The binder covers a mostly helical face of an HMA domain-containing protein, along with the adjoining loops. This surface mixes nonpolar side chains with polar and acidic ones.

Target sequence: MAIEVAQVSIENINDAEGLESVMTALKNITGVTAIELDTDRHTALVRYDATRTSIHAFTAAISMVDYVTQPFPIDAPQNPRHHD

Starting binder, an 80-residue minibinder: SLNMTPEELAEKLERAKRAARSDRALVRIVAELLRALGVDPGPEMKGESPSFRDVVEGQIIILRQRAARRAAASGAASLQ

Modelled complex:
């Protein structure tokens, strides 16, 4: 067992549903023990067992979330990044 | 850009998971699927993916959660 922490980018994922999807994707990877999202830095910190998985899996998982969460024909309200 | 519903994409990913005999084969099938949908996957999708089955399973979970939320919202509307 070799517990390490990786920092991975989530720069293109800013909405609550997308961030929830990132959590779900990373949690499903065998060997991941803790996840912390830093939305200000657009990163995820992933604690994991390096004998079971690697940062390449986390990068792939986040890329897949980005690919599969492109706009679908869903009528859910948008969460744009602008303020009054 | 994706021309399909979350349910349809989840089904395609399930089929890829069943067809692939290895993580490398799964990466290849999924990359071909993404290209057919107009997505050009990056180099992180080509190389080492020792946990790629777990990655794909996570995406199926996400897509099914989105499909369930969509069905709940549409169910109230689709009864018209």
């Amino acid at each position: 067992m070799a517990i390490e922490v990786a920092q991975v980018s989530i720069e293109n994922i800013n909405d609550a549903e997308g961030l929830e999807s990132v959590m779900t994707a990373l949690k499903n990877i065998t060997g991941v023990t803790a996840i912390e999202l830093d939305t200000d830095r657009h990163t995820a910190l992933v604690r994991y067992d390096a004998t079971r998985t690697s940062i390449h899996a986390f990068t792939a998982a986040i890329s897949m979330v980005d690919y599969v969460t492109q706009p679908f024909p869903i009528d859910a309200p948008q969460n744009p990044r602008h303020h009054d | 850009s994706l021309n399909m519903t979350p349910e349809e994409l989840a089904e395609k990913l399930e089929r890829a998971k069943r067809a692939a005999r290895s993580d490398r084969a799964l990466v290849r099938i999924v990359a071909e699927l993404l290209r057919a949908l107009g997505v050009d996957p990056g180099p992180e999708m080509k190389g080492e993916s020792p946990s790629f089955r777990d990655v794909v399973e996570g995406q199926i979970i996400i897509l099914r959660q989105r499909a369930a939320r969509r069905a709940a919202a549409s169910g109230a509307a689709s009864l018209q």

All structures and effects on binding described here are computer predictions, not measurements. Each round makes swaps in the parent sequence, the best design so far, and is compared with it. Positions refer to the binder; residues named by letter and number belong to the target unless marked otherwise.

## Round 1

The swaps are Q to R at position 59 and R to I at position 69, both in helix 3. The glutamine lies against the target's M64 and V65 and hydrogen-bonds to the backbone of A61 and V65; the arginine forms salt bridges with E17 and E20. The variant is far less likely to bind, by the model, and has no reliable placement. Burying a charge or losing the salt bridges could be responsible.

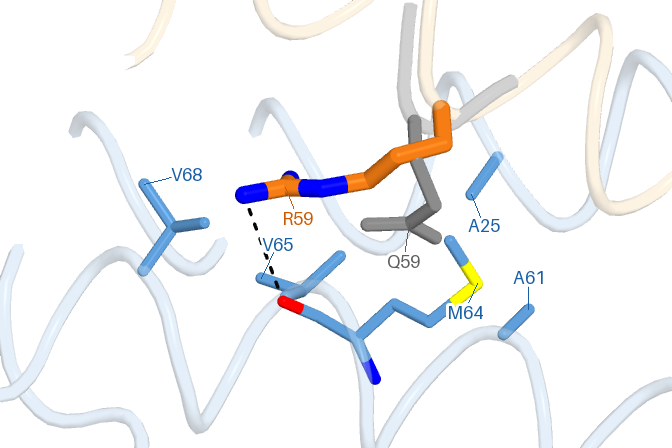
Q to R at position 59 near A61, M64 and V65, with the old side chain gray, the new one orange and target residues blue. In every panel, a dashed line is a polar contact in that particular model; some don't hold up in repeat predictions, and the text doesn't count them.

## Round 2

Two loop residues change: E to L at position 48, which grazes the target's H56, and S to P at position 49, which has no lasting contact. Together they are predicted to strengthen binding, and both enter the parent sequence. The leucine makes no stable contact, but the new proline meets A60 and the binder's P50 reaches H56. Proline may stiffen the loop in a useful shape.

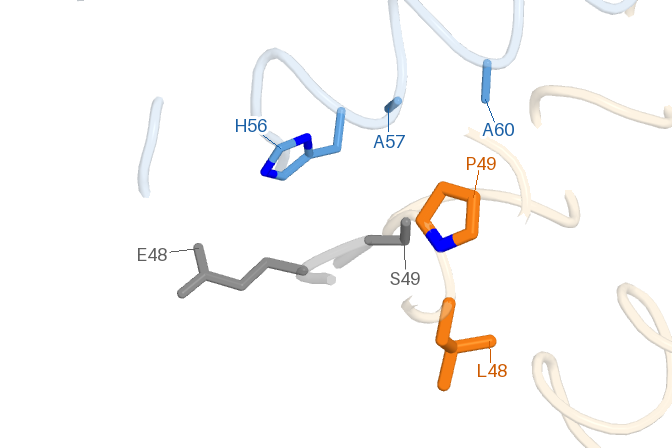
S to P at position 49 and E to L at position 48, near H56, A57 and A60.

## Round 3

M to N at position 45 replaces a loop residue touching M64, and R to H at position 69 replaces the partner of E17 and E20. The pair is predicted to weaken binding and is dropped. Asparagine leaves the target, histidine only brushes E17, and nearby loop hydrogen bonds to S63 and Y67 disappear. Lost nonpolar contact and lost charge pairing probably both matter.

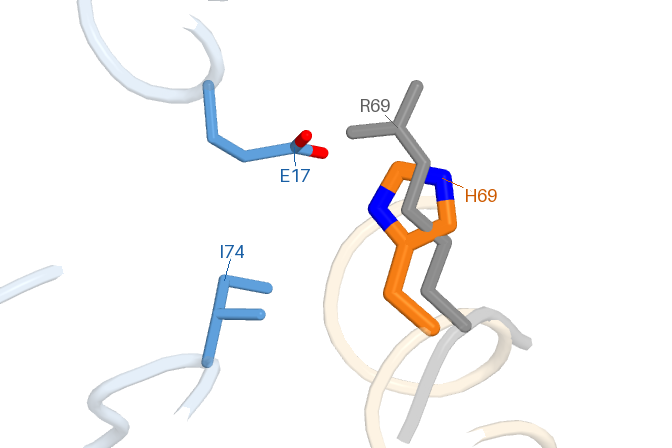
R to H at position 69 near E17 and I74, with the old binder laid onto the new pose.

## Round 4

Helix 3 receives G to Q at position 58, which skims T24 and N28, and R to N at position 66, which rests on T69. By the model, this design is much less likely to bind. No dependable complex emerges; glutamine may crowd a close approach, or asparagine may be too short.

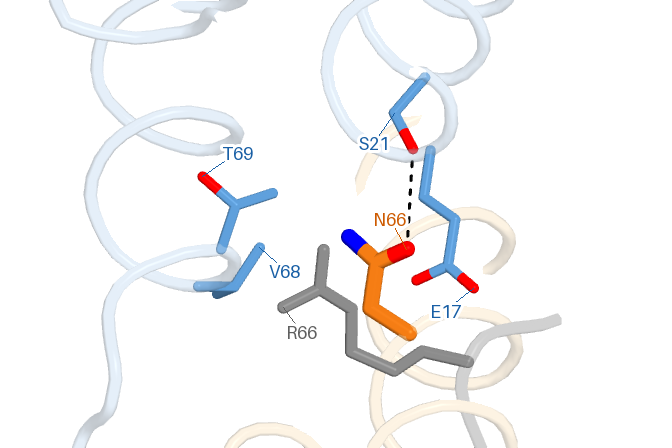
R to N at position 66 near E17, S21, V68 and T69.

## Round 5

G to E at position 47 alters a loop site with no persistent contact, while I to V at position 62 trims a side chain touching S21, T24 and A25. The result is more likely to bind, by the model, and becomes the parent sequence. Valine keeps S21 and T24, the glutamate has no stable partner, and the binder's Q59 regains a hydrogen bond to the A61 backbone lost in round 2. The smaller residue may let helix 3 seat better.

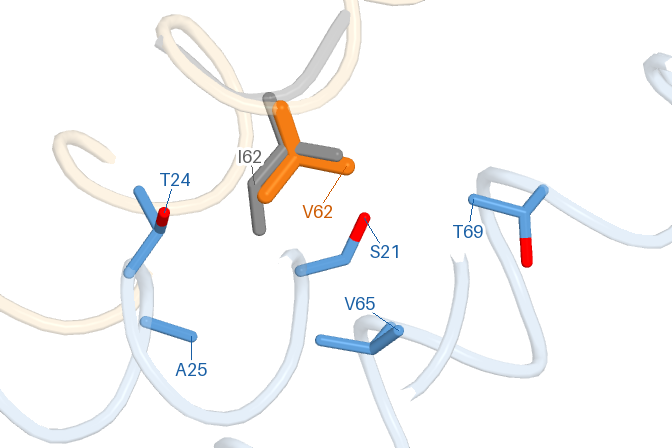
I to V at position 62 near S21, T24 and A25.

## Round 6

This round combines P to H at position 6, P to R at position 49, D to K at position 54 and V to S at position 62. The prolines touch F72 and the H56/A60 patch, respectively, and the valine touches S21 and T24. The aspartate lies against I29 and hydrogen-bonds to N28 and T30.

The set is predicted to weaken binding greatly and is discarded. The binder shifts: histidine loses F72, arginine disengages, lysine retains only N28, and serine hydrogen-bonds to S21. Disturbing several anchors at once is the likely cause.

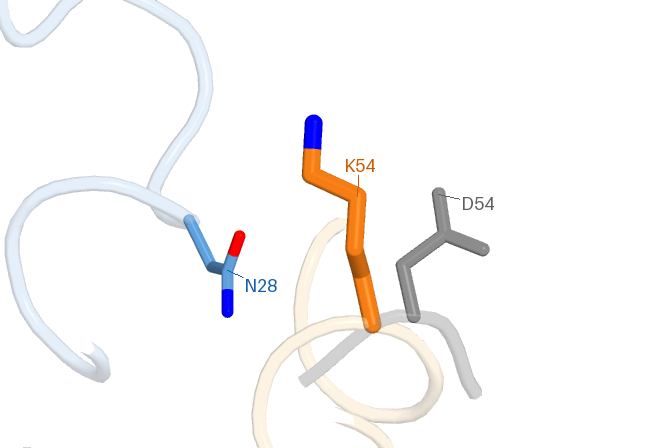
D to K at position 54 beside N28, with the old binder laid onto the new pose.

## Round 7

The swaps are L to I at position 34, M to F at position 45, L to P at position 48 and Q to N at position 59. Position 34 touches Y67, position 45 touches M64, and position 48 has no regular partner. The glutamine contacts M64, V65, V68 and the A61 backbone.

The combination is predicted to strengthen binding, and all four carry forward. Phenylalanine spans A60, M64 and Y67, isoleucine keeps Y67, and proline grazes H56. Asparagine retains M64 and V65, including the hydrogen bond to the V65 backbone. The ring's wider nonpolar coverage is a plausible contributor, though no swap is isolated.

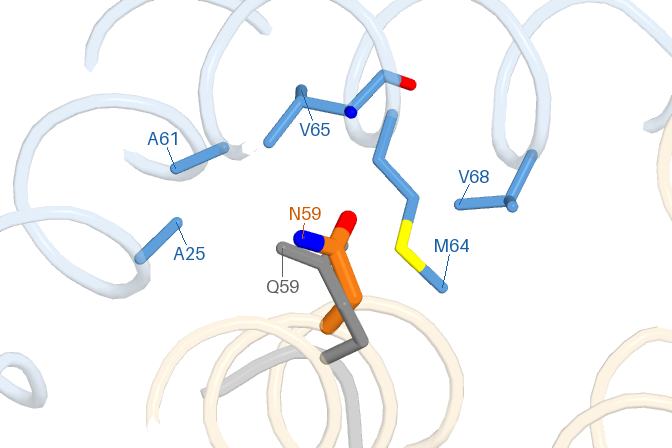
Q to N at position 59 near A61, M64, V65 and V68.

## Round 8

D to E at position 54 lengthens the residue bonded to N28 and T30, and L to Q at position 63 replaces one nestled against V68 and F72. The model finds this variant far less likely to bind and cannot place it reliably. Glutamate keeps the charge but may misplace it, and glutamine is a polar substitute on a greasy patch.

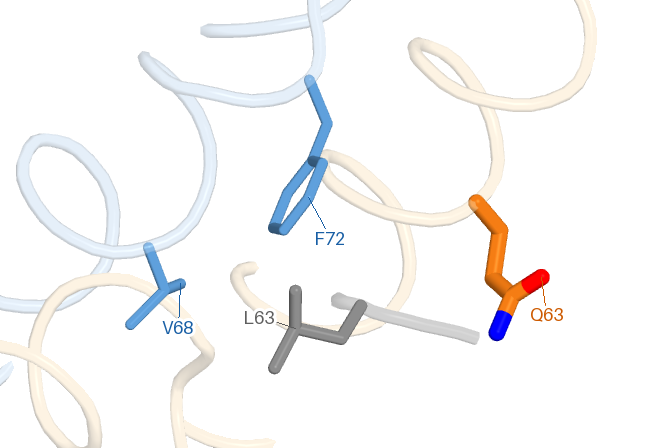
L to Q at position 63 near V68 and F72, with the variant laid onto the earlier design's pose.

## Round 9

The loop receives P to N at position 49, now touching H56 and A57, and P to L at position 50, touching T53 and S54. Predicted binding is essentially unchanged, so the parent sequence stays. Asparagine keeps both partners and leucine keeps T53, while hydrogen bonds to H56 give way to others at T53 and A61. Neither proline appears essential in this setting.

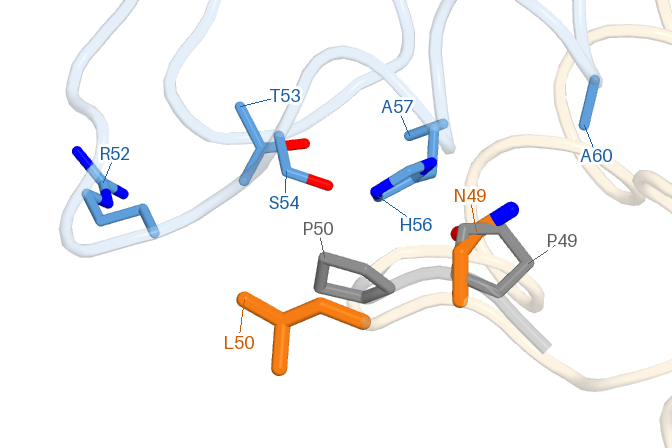
P to N at position 49 and P to L at position 50, near T53, S54, H56 and A57.

## Round 10

F to W at position 45 enlarges the ring over A60, M64 and Y67, and I to M at position 61 changes a contact with T24. These swaps are predicted to weaken binding and are not kept. Tryptophan hydrogen-bonds to S63 but loses A60, while methionine adds N28. The larger ring may disturb the loop, since the binder's E44 also loses packing against A60 and S63.

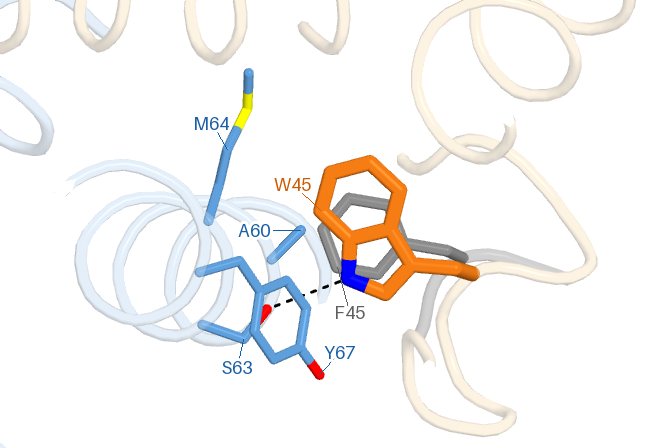
F to W at position 45 near A60, S63, M64 and Y67.

## Round 11

L to E at position 13 alters a helix 1 contact with M64. R to W at position 70 replaces a residue lying along F72 and I74 and hydrogen-bonding to the P73 backbone. Binding is far less likely, by the model. Glutamate leaves M64, tryptophan only skims F72 and D75, and other binder contacts with V68 and F72 vanish. A charge in this nonpolar cluster may unseat helix 1, and the ring appears a poor stand-in for arginine.

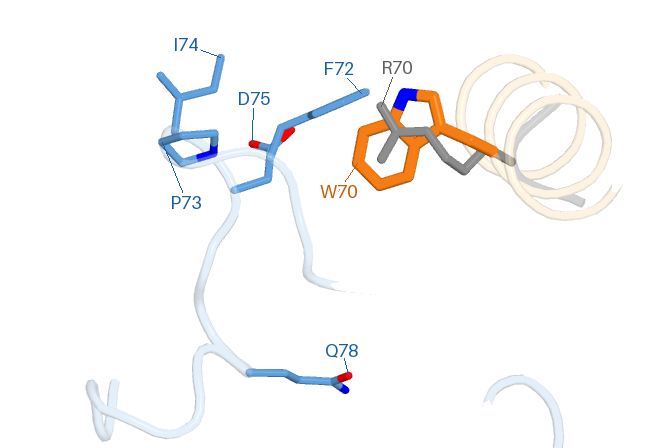
R to W at position 70 near F72, P73, I74 and D75.

## Round 12

The swaps are N to L at position 59, which touches M64 and hydrogen-bonds to the V65 backbone, and V to Y at position 62, which touches S21 and T24. A large weakening of binding is predicted. Leucine retains only M64, while tyrosine extends to E17. The missing hydrogen bond may be costly, and the bulky ring may push helix 3 out of place.

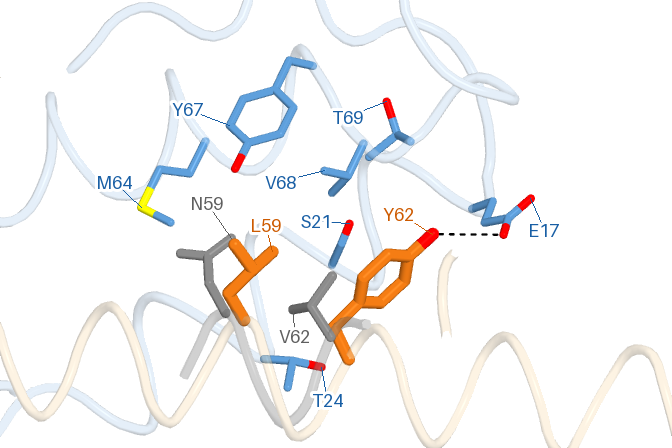
V to Y at position 62 and N to L at position 59, near E17, S21, T24 and M64.

## Round 13

L to M at position 13, against M64, accompanies D to V at position 54, against N28, I29 and T30. The design is much less likely to bind, by the model, with no trustworthy arrangement on the target. Methionine is a conservative swap, so suspicion falls on valine, whose side chain cannot hydrogen-bond to T30.

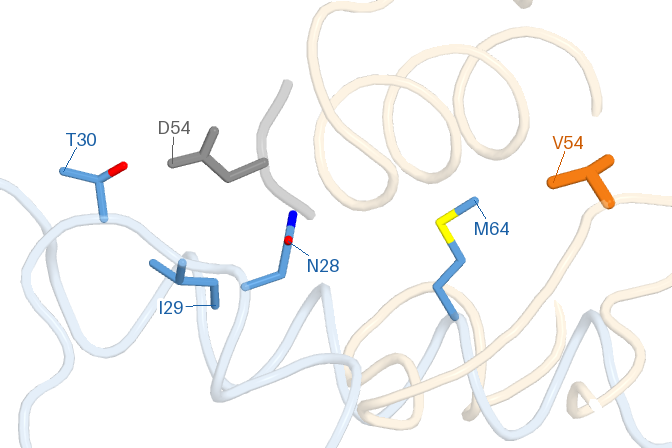
D to V at position 54 near N28, I29 and T30, with the variant laid onto the earlier design's pose.

## Round 14

F to Y at position 45 adds a hydroxyl to the ring over A60, M64 and Y67. E to N at position 47 replaces a residue whose backbone now hydrogen-bonds to H56. This pair is predicted to weaken binding and is set aside. Tyrosine gains hydrogen bonds to S63 and the backbone of A60 and M64, but asparagine loses H56, and the binder's L13 and V30 leave M64. The new bonds may not repay the lost contacts.

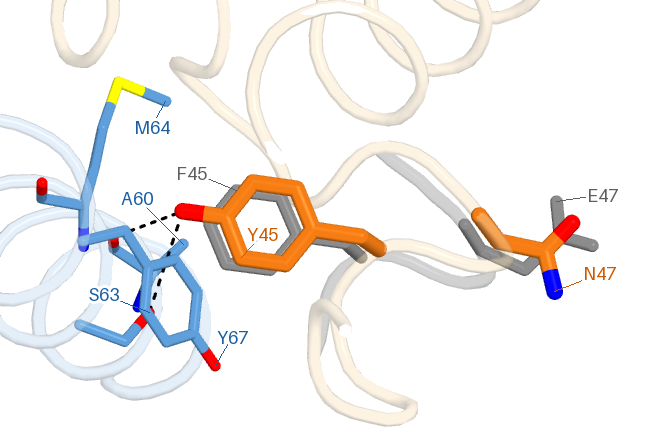
F to Y at position 45 and E to N at position 47, near A60, S63, M64 and Y67.

## Round 15

I to E at position 34 and V to S at position 39 both replace contacts with Y67. They come with E to M at position 44, which engages H56, A60 and S63, and S to G at position 51, which hydrogen-bonds to the R52 backbone. By the model, the variant is far less likely to bind, and its placement is uncertain. It probably gives up both nonpolar cover for Y67 and the loop's side-chain hydrogen bonds.

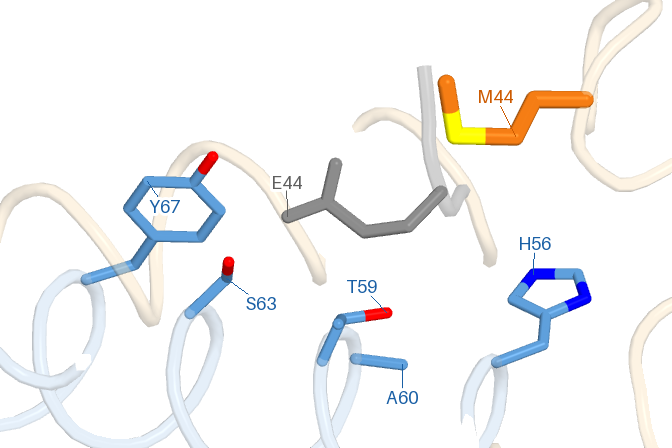
E to M at position 44 near H56, A60 and S63, with the variant laid onto the earlier design's pose.

## Round 16

V to H at position 55 changes a residue tucked against I29, A57 and A61. R to H at position 66 changes one that now runs along T69, F72 and I74 and hydrogen-bonds to the F72 backbone. The swaps are predicted to weaken binding sharply, and no convincing complex forms. Histidine may be too bulky and polar for the first site and too short for the second.

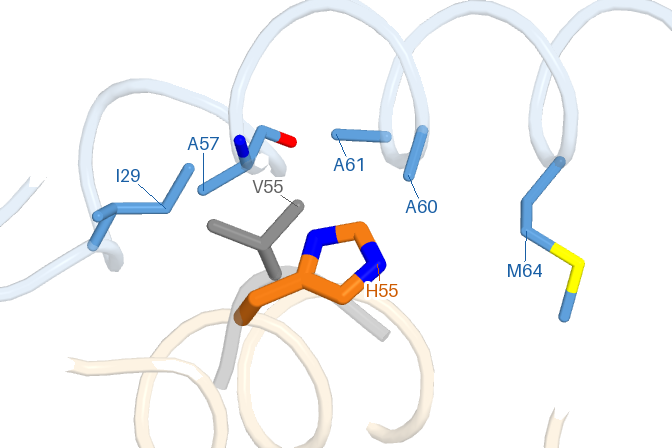
V to H at position 55 near I29, A57 and A61.

## Round 17

P to Q at position 48, which brushes H56, is paired with D to Y at position 54, the partner of N28, I29 and T30. The outcome is a design far less likely to bind, by the model, again without a reliable placement. Tyrosine probably cannot reproduce aspartate's compact hydrogen bonding, although a looser loop could contribute.

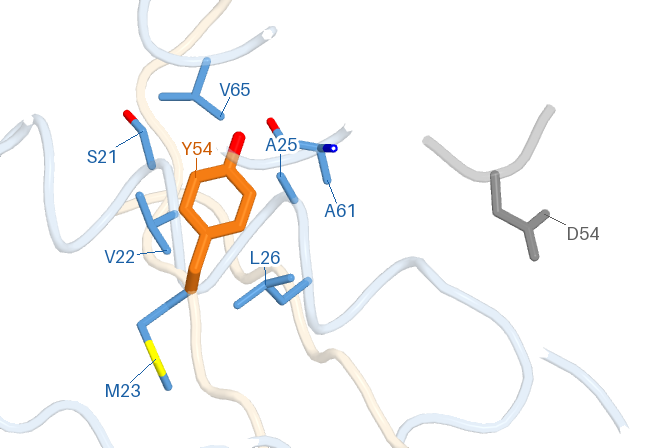
D to Y at position 54, with the variant laid onto the earlier design's pose and target residues including A25, L26 and A61.

## Round 18

The swaps are P to L at position 6, P to V at position 41, F to M at position 45 and V to I at position 62. The prolines touch F72 and graze Y67, respectively; the phenylalanine covers A60, M64 and Y67, and the valine meets S21 and T24. The set is predicted to weaken binding and is not adopted. Positions 6 and 41 keep their contacts and isoleucine regains A25, but methionine merely brushes Y67. Losing the ring's coverage is a likely cause.

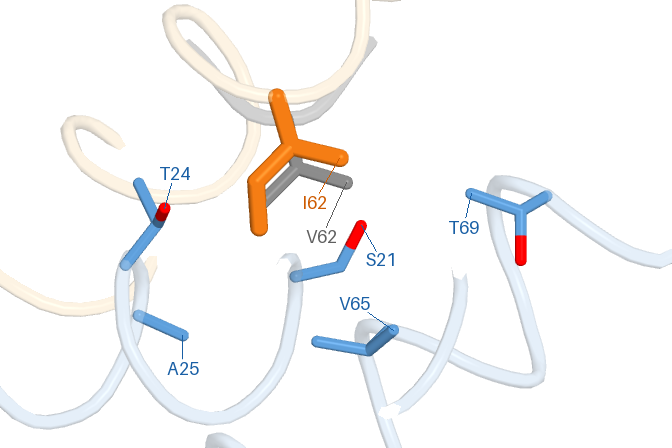
V to I at position 62 near S21, T24 and A25.

## What the predictions favor

The best design comes from round 7 and carries the binder residues I34, F45, E47, P48, P49, N59 and V62 in place of the originals. It is far more likely to bind than the start, by the model, and its predicted interface is confident.

Final binder: SLNMTPEELAEKLERAKRAARSDRALVRIVAELIRALGVDPGPEFKEPPPSFRDVVEGNIIVLRQRAARRAAASGAASLQ

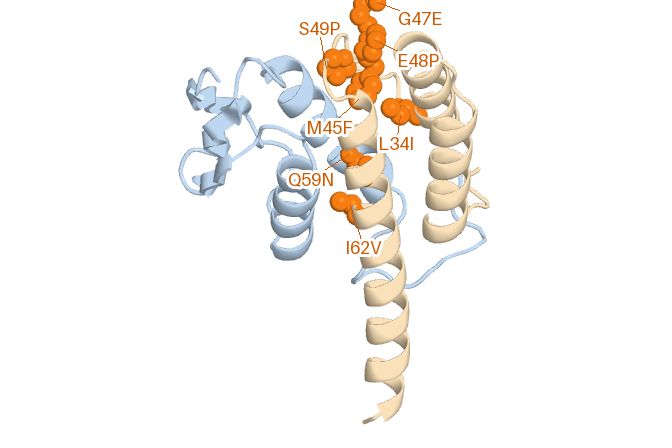
The whole final complex, with the target pale blue, the binder pale orange and side chains that differ from the start as orange spheres.

Because swaps always come in groups, preferences at single positions are inferences. The predictions favor nonpolar cover for the target's M64, Y67, V68 and F72, supplied by positions 2, 6, 9, 13, 30, 34, 37, 39, 45 and 63. Phenylalanine is preferred at position 45. Valine suits position 55, against I29, A57 and A61, and position 62, against S21 and T24.

The favored polar contacts are aspartate at position 54 for T30, a small amide at position 59 for the V65 backbone, and glutamate at position 44 for S63. Arginines at positions 66 and 70 follow the loop from F72 to I74, and another at position 69 pairs with E20. Positions 49 and 50 tolerate some change.

The predictions argue against replacing the aspartate or these arginines, putting polar or charged groups on the nonpolar patch, adding bulk at positions 55 and 62, and trading close packing for extra hydrogen bonds at position 45.